# Editing a nanobody against a Streptomyces acyl carrier protein

The target is an acyl carrier protein from Streptomyces.

Target sequence: MDATNRDVVSKAIGQYISENFLDGSDVSELAPDTPLVEWGVLSSMNTSLLLAYIQSDLGVAVPPTHLTARNFADLDAITDLVHTLATEAA

Starting nanobody, numbered sequentially along the chain: QVQLQESGGGLVQAGGSLRLSCAASGGTSRIRRMAWFRQAPGKAREFAAGIIVKSGYTDYEDSVKGRFTISRDNAKNTMYLQMNSLKPEDTAVYYCAAGVRLRGRYMSDLSYYDYWGKGTQVTVSS

Backbone model:
């Protein structure tokens, strides 16, 4: 999976969140600015599951210093973080 | 189809309390968010309180905060609105609403609710 393509990253993460945390089947059910942390979609457990997915399927390891509420506030924030890390590692 | 039925409305004196119920049926596993909206005579329909089904996160319009409490019994697919310290200004038709998608930035945006009940009248006399 090409983690240096921002649209690929956004679709992959959005689909994962919808399917695994929202009982949904379509990334269109989740807008890029929906408050994931504020609305409780991303708990500590769900964030840990998401990080494992990002590492296994996108090949991106998120350093602990980047595990902030701001970086994980919504799909746009998570996408920007992951895409930035992927392009820095390339 | 999700179907929503409100109950619990009525006439109450100022300072009193009422508890509204919204029973959901038909495809309820698809519901991601629920809310109460209200419409006073001659006014637009306004957000009162909302809840995210999976997380239990709640939000309230400023004018009802501290007086109204939204909750949901997941086993019964029923949402409640406990209304305390009622004022004549709370007089309105109260609508139950449900959304099957978790979209948008604000719980108060009417466009993100796909299903609506017929409403229940709450009248608060002085």
């Amino acid at each position: 999976m090409d983690a240096t393509n921002r649209d690929v990253v956004s679709k992959a993460i959005g689909q994962y969140i919808s399917e695994n945390f929202l009982d949904g089947s379509d990334v269109s059910e989740l807008a890029p600015d929906t408050p994931l942390v504020e609305w409780g979609v991303l708990s500590s457990m769900n964030t840990s599951l998401l990080l494992a997915y990002i590492q296994s399927d996108l090949g991106v390891a998120v350093p602990p210093t980047h595990l902030t509420a701001r970086n994980f506030a919504d799909l746009d924030a998570i996408t920007d973080l992951v895409h930035t890390l992927a392009t820095e590692a390339a | 189809q999700v179907q929503l039925q409100e109950s619990g409305g009525g006439l109450v004196q100022a300072g009193g309390s009422l508890r509204l119920s919204c029973a959901a049926s038909g495809g309820t596993s698809r519901i991601r968010r629920m809310a109460w909206f209200r419409q006073a005579p001659g006014k637009a329909r306004e957000f009162a309180a909302g809840i995210i089904v999976k997380s239990g996160y709640t939000d309230y319009e400023d004018s009802v905060k501290g007086r109204f409490t939204i909750s949901r019994d997941n086993a019964k697919n029923t949402m409640y609105l406990q209304m305390n310290s009622l004022k004549p200004e709370d007089t309105a038709v109260y609508y139950c609403a449900a959304g099957v998608r978790l979209r948008g930035r604000y719980m108060s945006d009417l466009s993100y609710y796909d299903y609506w009940g017929k409403g229940t009248q709450v009248t608060v006399s002085s």

All structures and binding effects here are model predictions, and experiments might show something different.

## L102M

The starting nanobody is the first incumbent, the best design so far. Its CDR3 residue L102 rests against target L22 and W39 and makes backbone hydrogen bonds with target E29 and T34. If the binder carried L102M, would its predicted binding get stronger?

No, it would stay about the same, and the incumbent remains. M102 keeps the packing and the bond to target T34, though not the bond to E29. Methionine is similarly large and nonpolar, which probably lets it stand in for leucine.

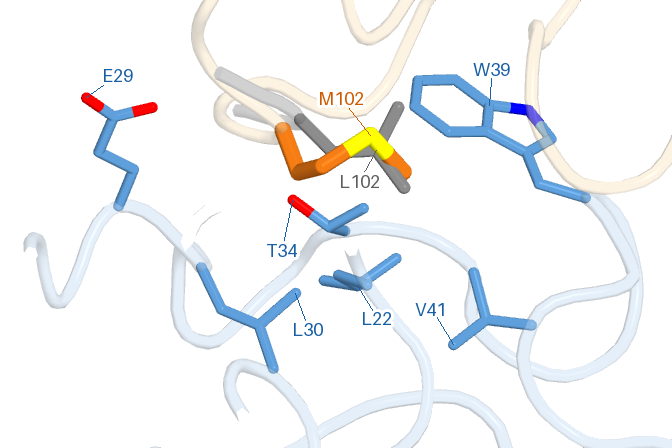
L102M beside target L22, E29, T34 and W39, with the old side chain in gray, the new one in orange and target residues in blue. These views use one predicted model apiece and draw its polar contacts as dashes; a bond that most other predictions lack is treated as absent in the text.

## Y57L+L102I

In CDR2, binder Y57 hydrogen-bonds to target E38 and lies against E38 and W39. Binder L102 still meets target L22 and W39. Is Y57L+L102I predicted to gain affinity?

No, predicted affinity falls sharply, and both edits are dropped. The binder can no longer be placed reliably, so its new contacts are unknown. Losing tyrosine's ring and hydroxyl could matter, as could isoleucine's branch next to the backbone.

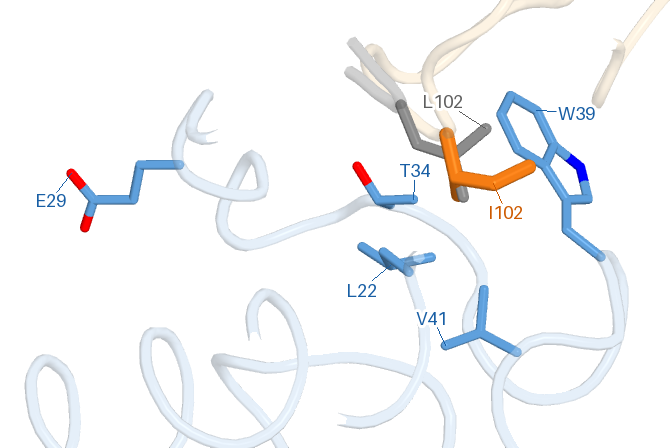
L102I with target L22, E29, T34 and W39.

## R32S+Y106H

Binder R32, in CDR1, only grazes target L22 and D23, and binder Y106, in CDR3, only grazes target W39. Is R32S+Y106H expected to improve, impair or maintain binding?

It likely maintains predicted binding, so the incumbent stays. S32 has no lasting contact, H106 still brushes target W39, and binder L102 loses its bond to target T34. Neither replaced side chain seems to contribute much in this incumbent.

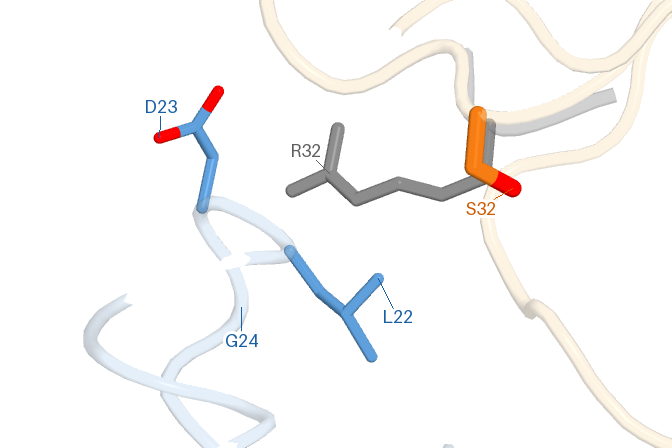
R32S near target L22, D23 and G24.

## K54I

Binder K54, in CDR2, forms a salt bridge with D23 in a target loop. Would you expect K54I to loosen the binder's hold?

No, it tightens the predicted hold, and this variant becomes the incumbent. I54 gives up the salt bridge and settles against target L22. Water competes with exposed charge pairs, so covering a nonpolar leucine may be worth more here.

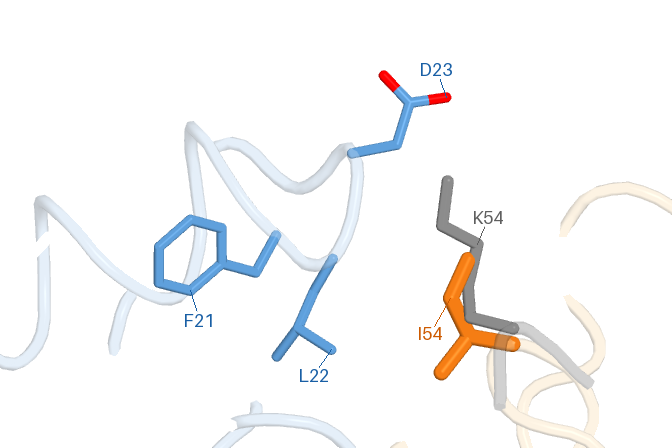
K54I beside target F21, L22 and D23.

## S55T+R103G

Binder S55, in CDR2, hydrogen-bonds to the backbone of target W39 and touches G40. Binder R103, in CDR3, shares a backbone hydrogen bond with target E29 and leans on A31. Is the interaction likely to be reinforced by S55T+R103G?

Yes, the model has it reinforced, and both edits join the incumbent. T55 keeps serine's contacts and also reaches target V41. G103 keeps the bond to target E29 and takes over binder G104's backbone bond to target T34. Binder L102 and R105 gain packing against target T34 and P35, respectively. Threonine's extra methyl and glycine's freedom to bend could each help.

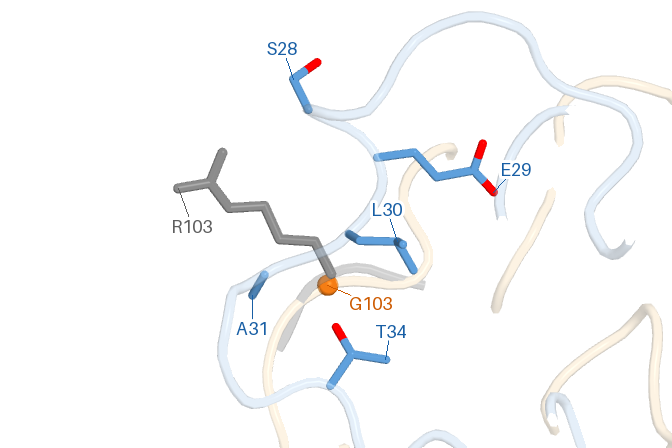
R103G with target E29, A31 and T34.

## R32S+Y112T

In this incumbent, binder R32 hydrogen-bonds to the backbone of target L22 and lies along target E29, forming a salt bridge. Binder Y112, in CDR3, just brushes target A31. For R32S+Y112T, which way does predicted binding move?

Downward: it deteriorates, and the variant is set aside. Neither new residue holds a contact, and binder G103 loses its bond to target E29. R32S was tolerated when the arginine was hardly engaged. It now removes real interactions, a plausible cause, although Y112T may contribute.

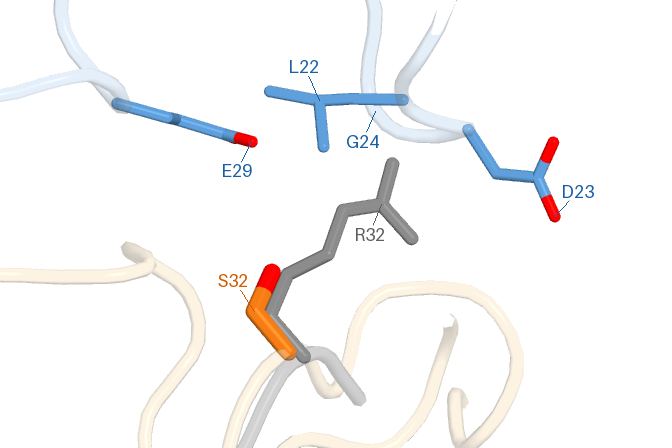
R32S with target L22, D23 and E29.

## Y57D+L102I

Binder Y57 engages target E38 and W39, while binder L102 nestles among target L22, L30, T34 and W39 and bonds to the E29 backbone. If the binder carried Y57D+L102I, would its predicted binding get stronger?

No, it would weaken greatly, and the incumbent stands. Both new residues retain only target W39, and binder R32 lets go of target L22 and E29. Aspartate may be repelled by the target's acidic E38, and isoleucine may fit the hollow poorly.

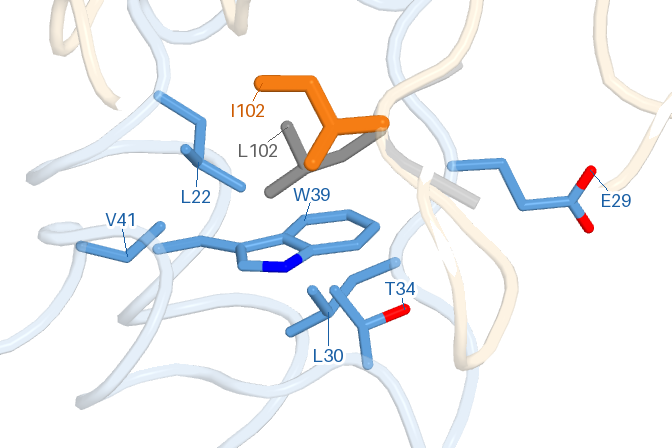
L102I among target L22, L30, T34 and W39.

## T55I

Binder T55 hydrogen-bonds to the backbone of target W39 and sits against G40 and V41. Is T55I predicted to gain affinity?

No, it reduces predicted affinity, so threonine stays. I55 touches only target W39, without the hydrogen bond, and binder R32 loses its bond to target L22. Isoleucine is branched like threonine but larger and wholly nonpolar, which suggests that this spot suits a small side chain with a hydroxyl.

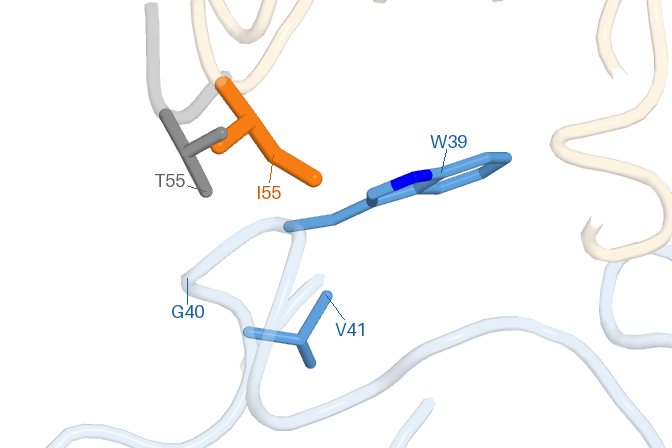
T55I beside target W39, G40 and V41.

## L102R

Binder L102 occupies the largely nonpolar hollow lined by target L22, L30, T34 and W39. Is L102R expected to improve, impair or maintain binding?

It likely impairs predicted binding severely, and it is not kept. R102 touches target L22, bonds to its backbone and forms a salt bridge with D23, but abandons L30, T34, W39 and the E29 backbone. Binder R32 also loses target L22 and E29. The new charge pair apparently cannot pay for vacating the hollow.

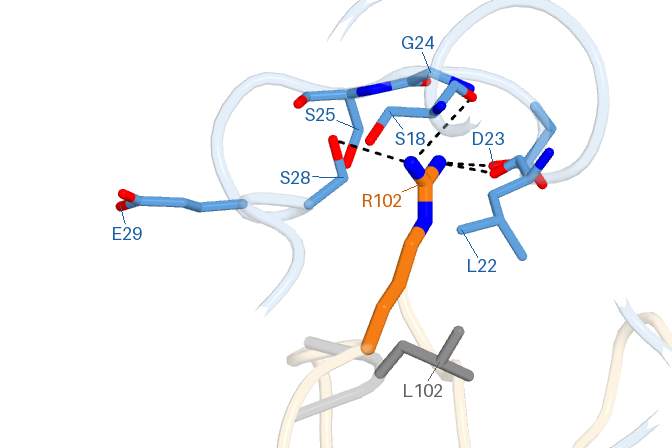
L102R with target L22, D23 and E29.

## I54S+R101N

Binder I54 covers target L22, and binder R101, in CDR3, lies along target E29. Would you expect I54S+R101N to loosen the binder's hold?

Yes, the predicted hold loosens, and the incumbent is unchanged. S54 hardly reaches target L22, and N101 only skims target S28 and E29. Binder R32, G103 and R105 each lose an interaction too. Both replacements are smaller and probably cover less of the target, but their effects cannot be separated.

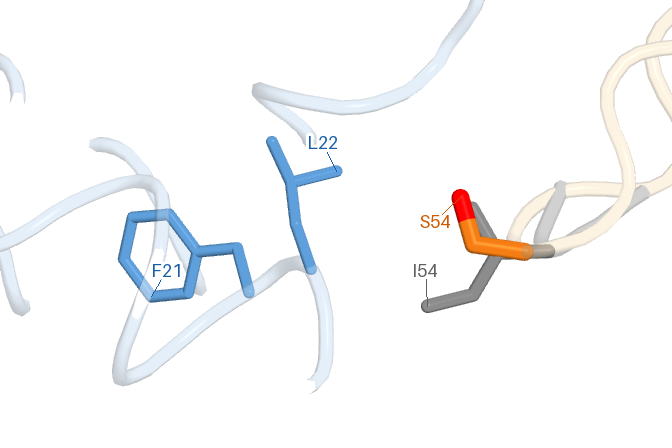
I54S near target F21 and L22.

## Y57F+G103S

Binder Y57 offers its hydroxyl to target E38, and binder G103 makes backbone hydrogen bonds with target E29 and T34. Is the interaction likely to be reinforced by Y57F+G103S?

No, the model has it badly undermined, and neither edit is kept. F57 still lies against target E38 and W39 but has no hydroxyl to bond with. S103 loses both backbone bonds, and binder R32 and L102 shed contacts. The missing hydroxyl, a less pliable CDR3, or both could be responsible.

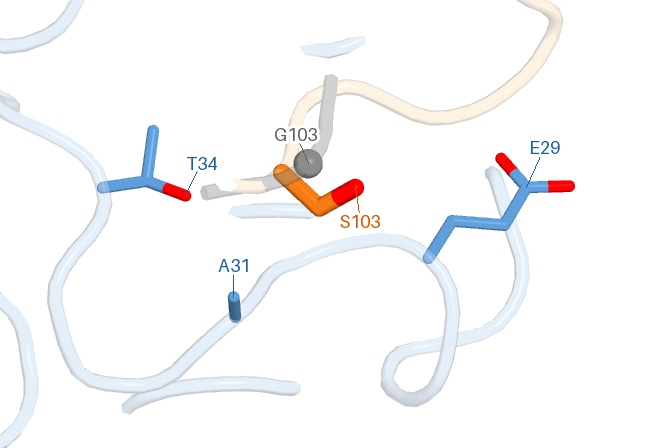
G103S with target E29, A31 and T34.

## Y57S+M107G

Binder Y57 and the CDR3 residue M107 both press against target W39, and Y57 also holds target E38. For Y57S+M107G, which way does predicted binding move?

Steeply downward, so the incumbent stays. S57 keeps some contact with target W39 but loses E38, and G107 has no lasting contact. Binder R105 gains a salt bridge with target E38, which does not make up the loss. Removing two bulky side chains probably leaves the tryptophan poorly covered.

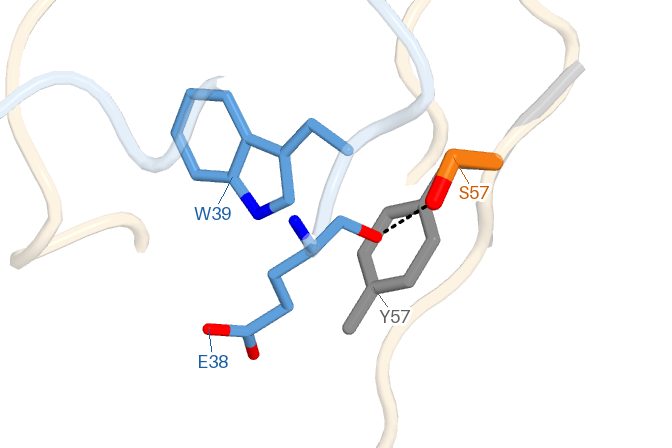
Y57S beside target E38 and W39.

## G103R+M107L

Binder G103 bonds through its backbone to target E29 and T34, and binder M107 meets target W39. If the binder carried G103R+M107L, would its predicted binding get stronger?

No, it would be far weaker, and the variant is discarded. The restored R103 forms a salt bridge with target E29 but makes neither backbone bond. L107 scarcely reaches target W39, and binder L102 slips off target T34. The bridge seems a poor trade for the close backbone fit, though leucine's shorter reach may also hurt.

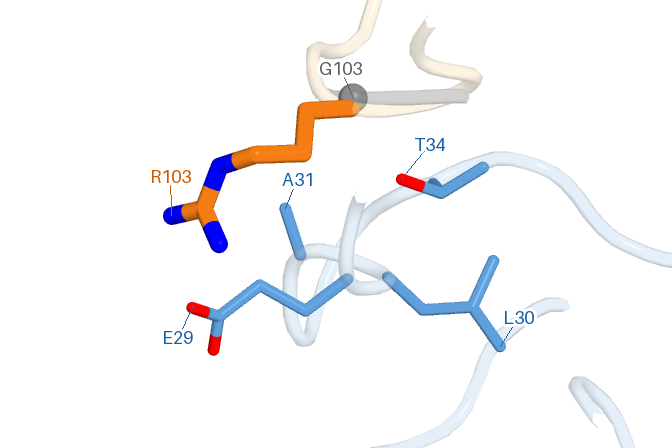
G103R with target E29, A31 and T34.

## T55L+R105F

Binder T55 bonds to the backbone of target W39. Binder R105, in CDR3, rests on target D33 and P35 and forms a salt bridge with D33. Is T55L+R105F predicted to gain affinity?

No, predicted affinity drops a long way, and both edits are dropped. L55 touches target W39 and V41 without the hydrogen bond. F105 keeps target P35 and makes backbone bonds with D33, but the salt bridge is gone. Binder R32 again loses its bond to target L22. The lost hydroxyl echoes T55I, and the lost charge may add to the damage.

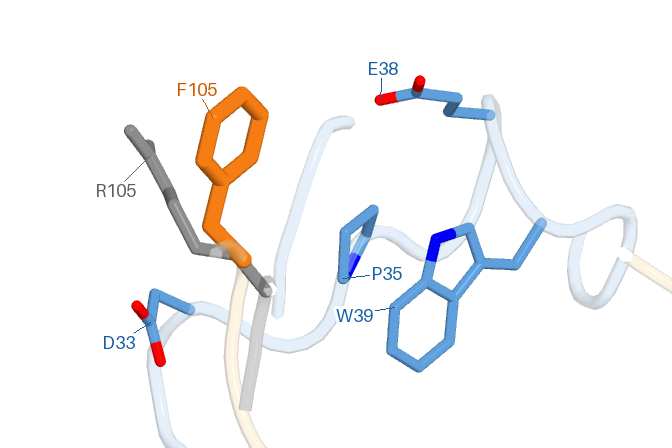
R105F with target D33, P35, E38 and W39.

## V100L+L102M

Binder V100, in CDR3, has no stable target contact, while binder L102 fills the hollow between target L22, L30, T34 and W39. Is V100L+L102M expected to improve, impair or maintain binding?

It likely improves predicted binding, and this variant is the new incumbent. M102 lies against target L22, E29 and L30 and keeps the backbone bond to E29, with less contact at T34 and W39. L100 remains off the target. The contacts do not explain the gain. L102M alone was neutral in the starting design, so L100 may help shape the loop, but other edits have also accumulated since then.

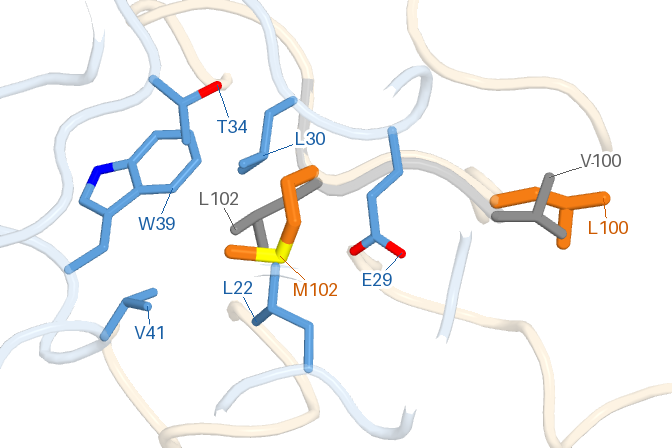
L102M and V100L, with target L22, E29, L30 and W39.

## R30K+R32I

Binder R30, in CDR1, only brushes target S25. Binder R32 now hydrogen-bonds to target S25 and the L22 backbone and forms a salt bridge with E29. Would you expect R30K+R32I to loosen the binder's hold?

Yes, the predicted hold loosens greatly, and the incumbent stands. K30 and I32 make only glancing contact near target S25. Binder M102 and G103 lose backbone bonds, and binder R105 loses its salt bridge. R32I is the likelier cause, since isoleucine cannot replace those polar interactions, but it is not tested alone.

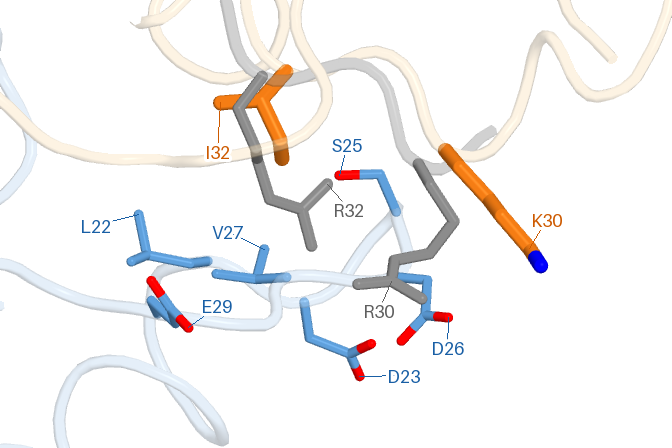
R32I and R30K, with target L22, S25, D26 and E29.

## I54A+G103P

Binder I54 sits against target L22, and binder G103 bonds to target E29 and T34. Is the interaction likely to be reinforced by I54A+G103P?

No, the model has it heavily undermined, so neither edit carries forward. A54 only skims target F21 and L22, P103 loses both backbone bonds, and binder R105 releases target D33. Alanine is probably too short to cover the leucine, while proline stiffens the loop and has no backbone NH to donate.

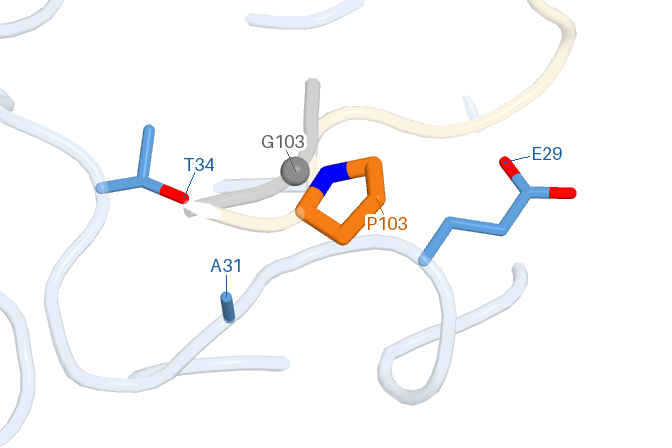
G103P near target E29, A31 and T34.

## T55I+G103I

Binder T55 bonds to the target W39 backbone and touches W39, G40 and V41, while binder G103 holds target E29 and T34. For T55I+G103I, which way does predicted binding move?

Sharply downward, and the incumbent is retained. Both positions lose their hydrogen bonds, and I103 touches the target only lightly. Binder M102 moves toward target W39, losing L30 and its bond to E29. T55I alone cost less in an earlier incumbent, which suggests that a bulky residue at binder position 103 adds to the harm.

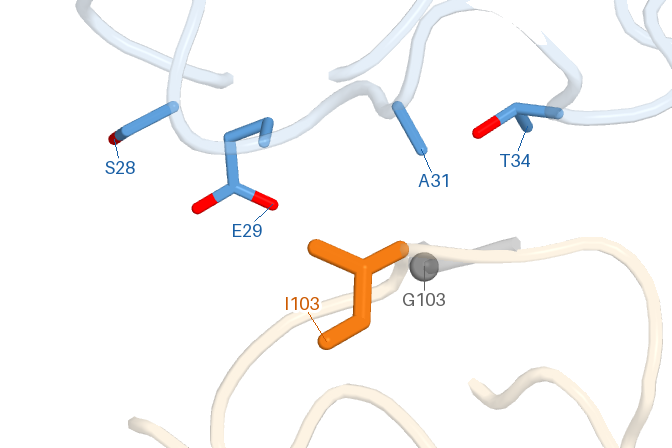
G103I with target S28, E29, A31 and T34.

## G104N+Y112R

Binder G104, in CDR3, lightly brushes the target around A31, D33, T34 and W39, and binder Y112 grazes target A31. If the binder carried G104N+Y112R, would its predicted binding get stronger?

No, it would stay about the same, and the incumbent remains. N104 makes similarly light contact, and R112 has no lasting contact. Binder R105 loses its salt bridge with target D33, while binder R32 gains a bond to the target D23 backbone. Both edited positions appear peripheral enough to tolerate these changes.

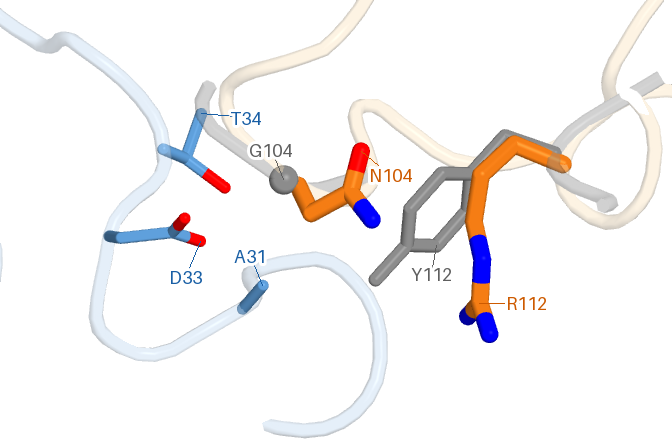
G104N and Y112R, with target A31, D33 and T34.

## What this target wants from a binder

The best design carries K54I+S55T+V100L+L102M+R103G. Its modelled interface is confident, and it is predicted to bind far better than the starting nanobody.

Final sequence: QVQLQESGGGLVQAGGSLRLSCAASGGTSRIRRMAWFRQAPGKAREFAAGIIVITGYTDYEDSVKGRFTISRDNAKNTMYLQMNSLKPEDTAVYYCAAGLRMGGRYMSDLSYYDYWGKGTQVTVSS

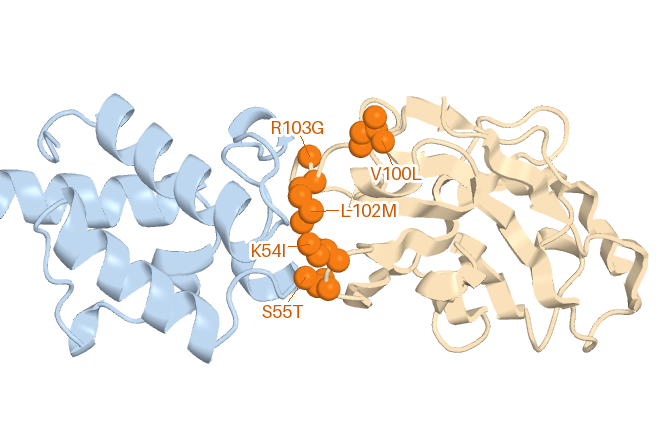
The final complex, with the target in pale blue, the binder in pale orange and the side chains that differ from the start as orange spheres.

The predictions favor nonpolar cover for target L22 and W39. Binder I54 and a leucine or methionine at binder position 102 serve L22, while binder I52, Y57 and M107 surround W39. Leucine at binder position 100 accompanies a predicted gain without contacting the target.

They also favor well-placed polar groups: a small hydroxyl-bearing residue at binder position 55 for the target W39 backbone, tyrosine at 57 for target E38, and glycine at 103 for backbone bonds with target E29 and T34. Binder R32 and R101 flank target E29. Binder R105 pairs with target D33, although that bridge can be lost with little predicted change.

The predictions argue against arginine at binder position 102, large nonpolar residues at 55, and trading nonpolar packing for a salt bridge. Shrinking binder I54 or M107, replacing Y57, G103 or an engaged R32, and putting isoleucine at 102 also look unfavorable, though that evidence comes from paired edits.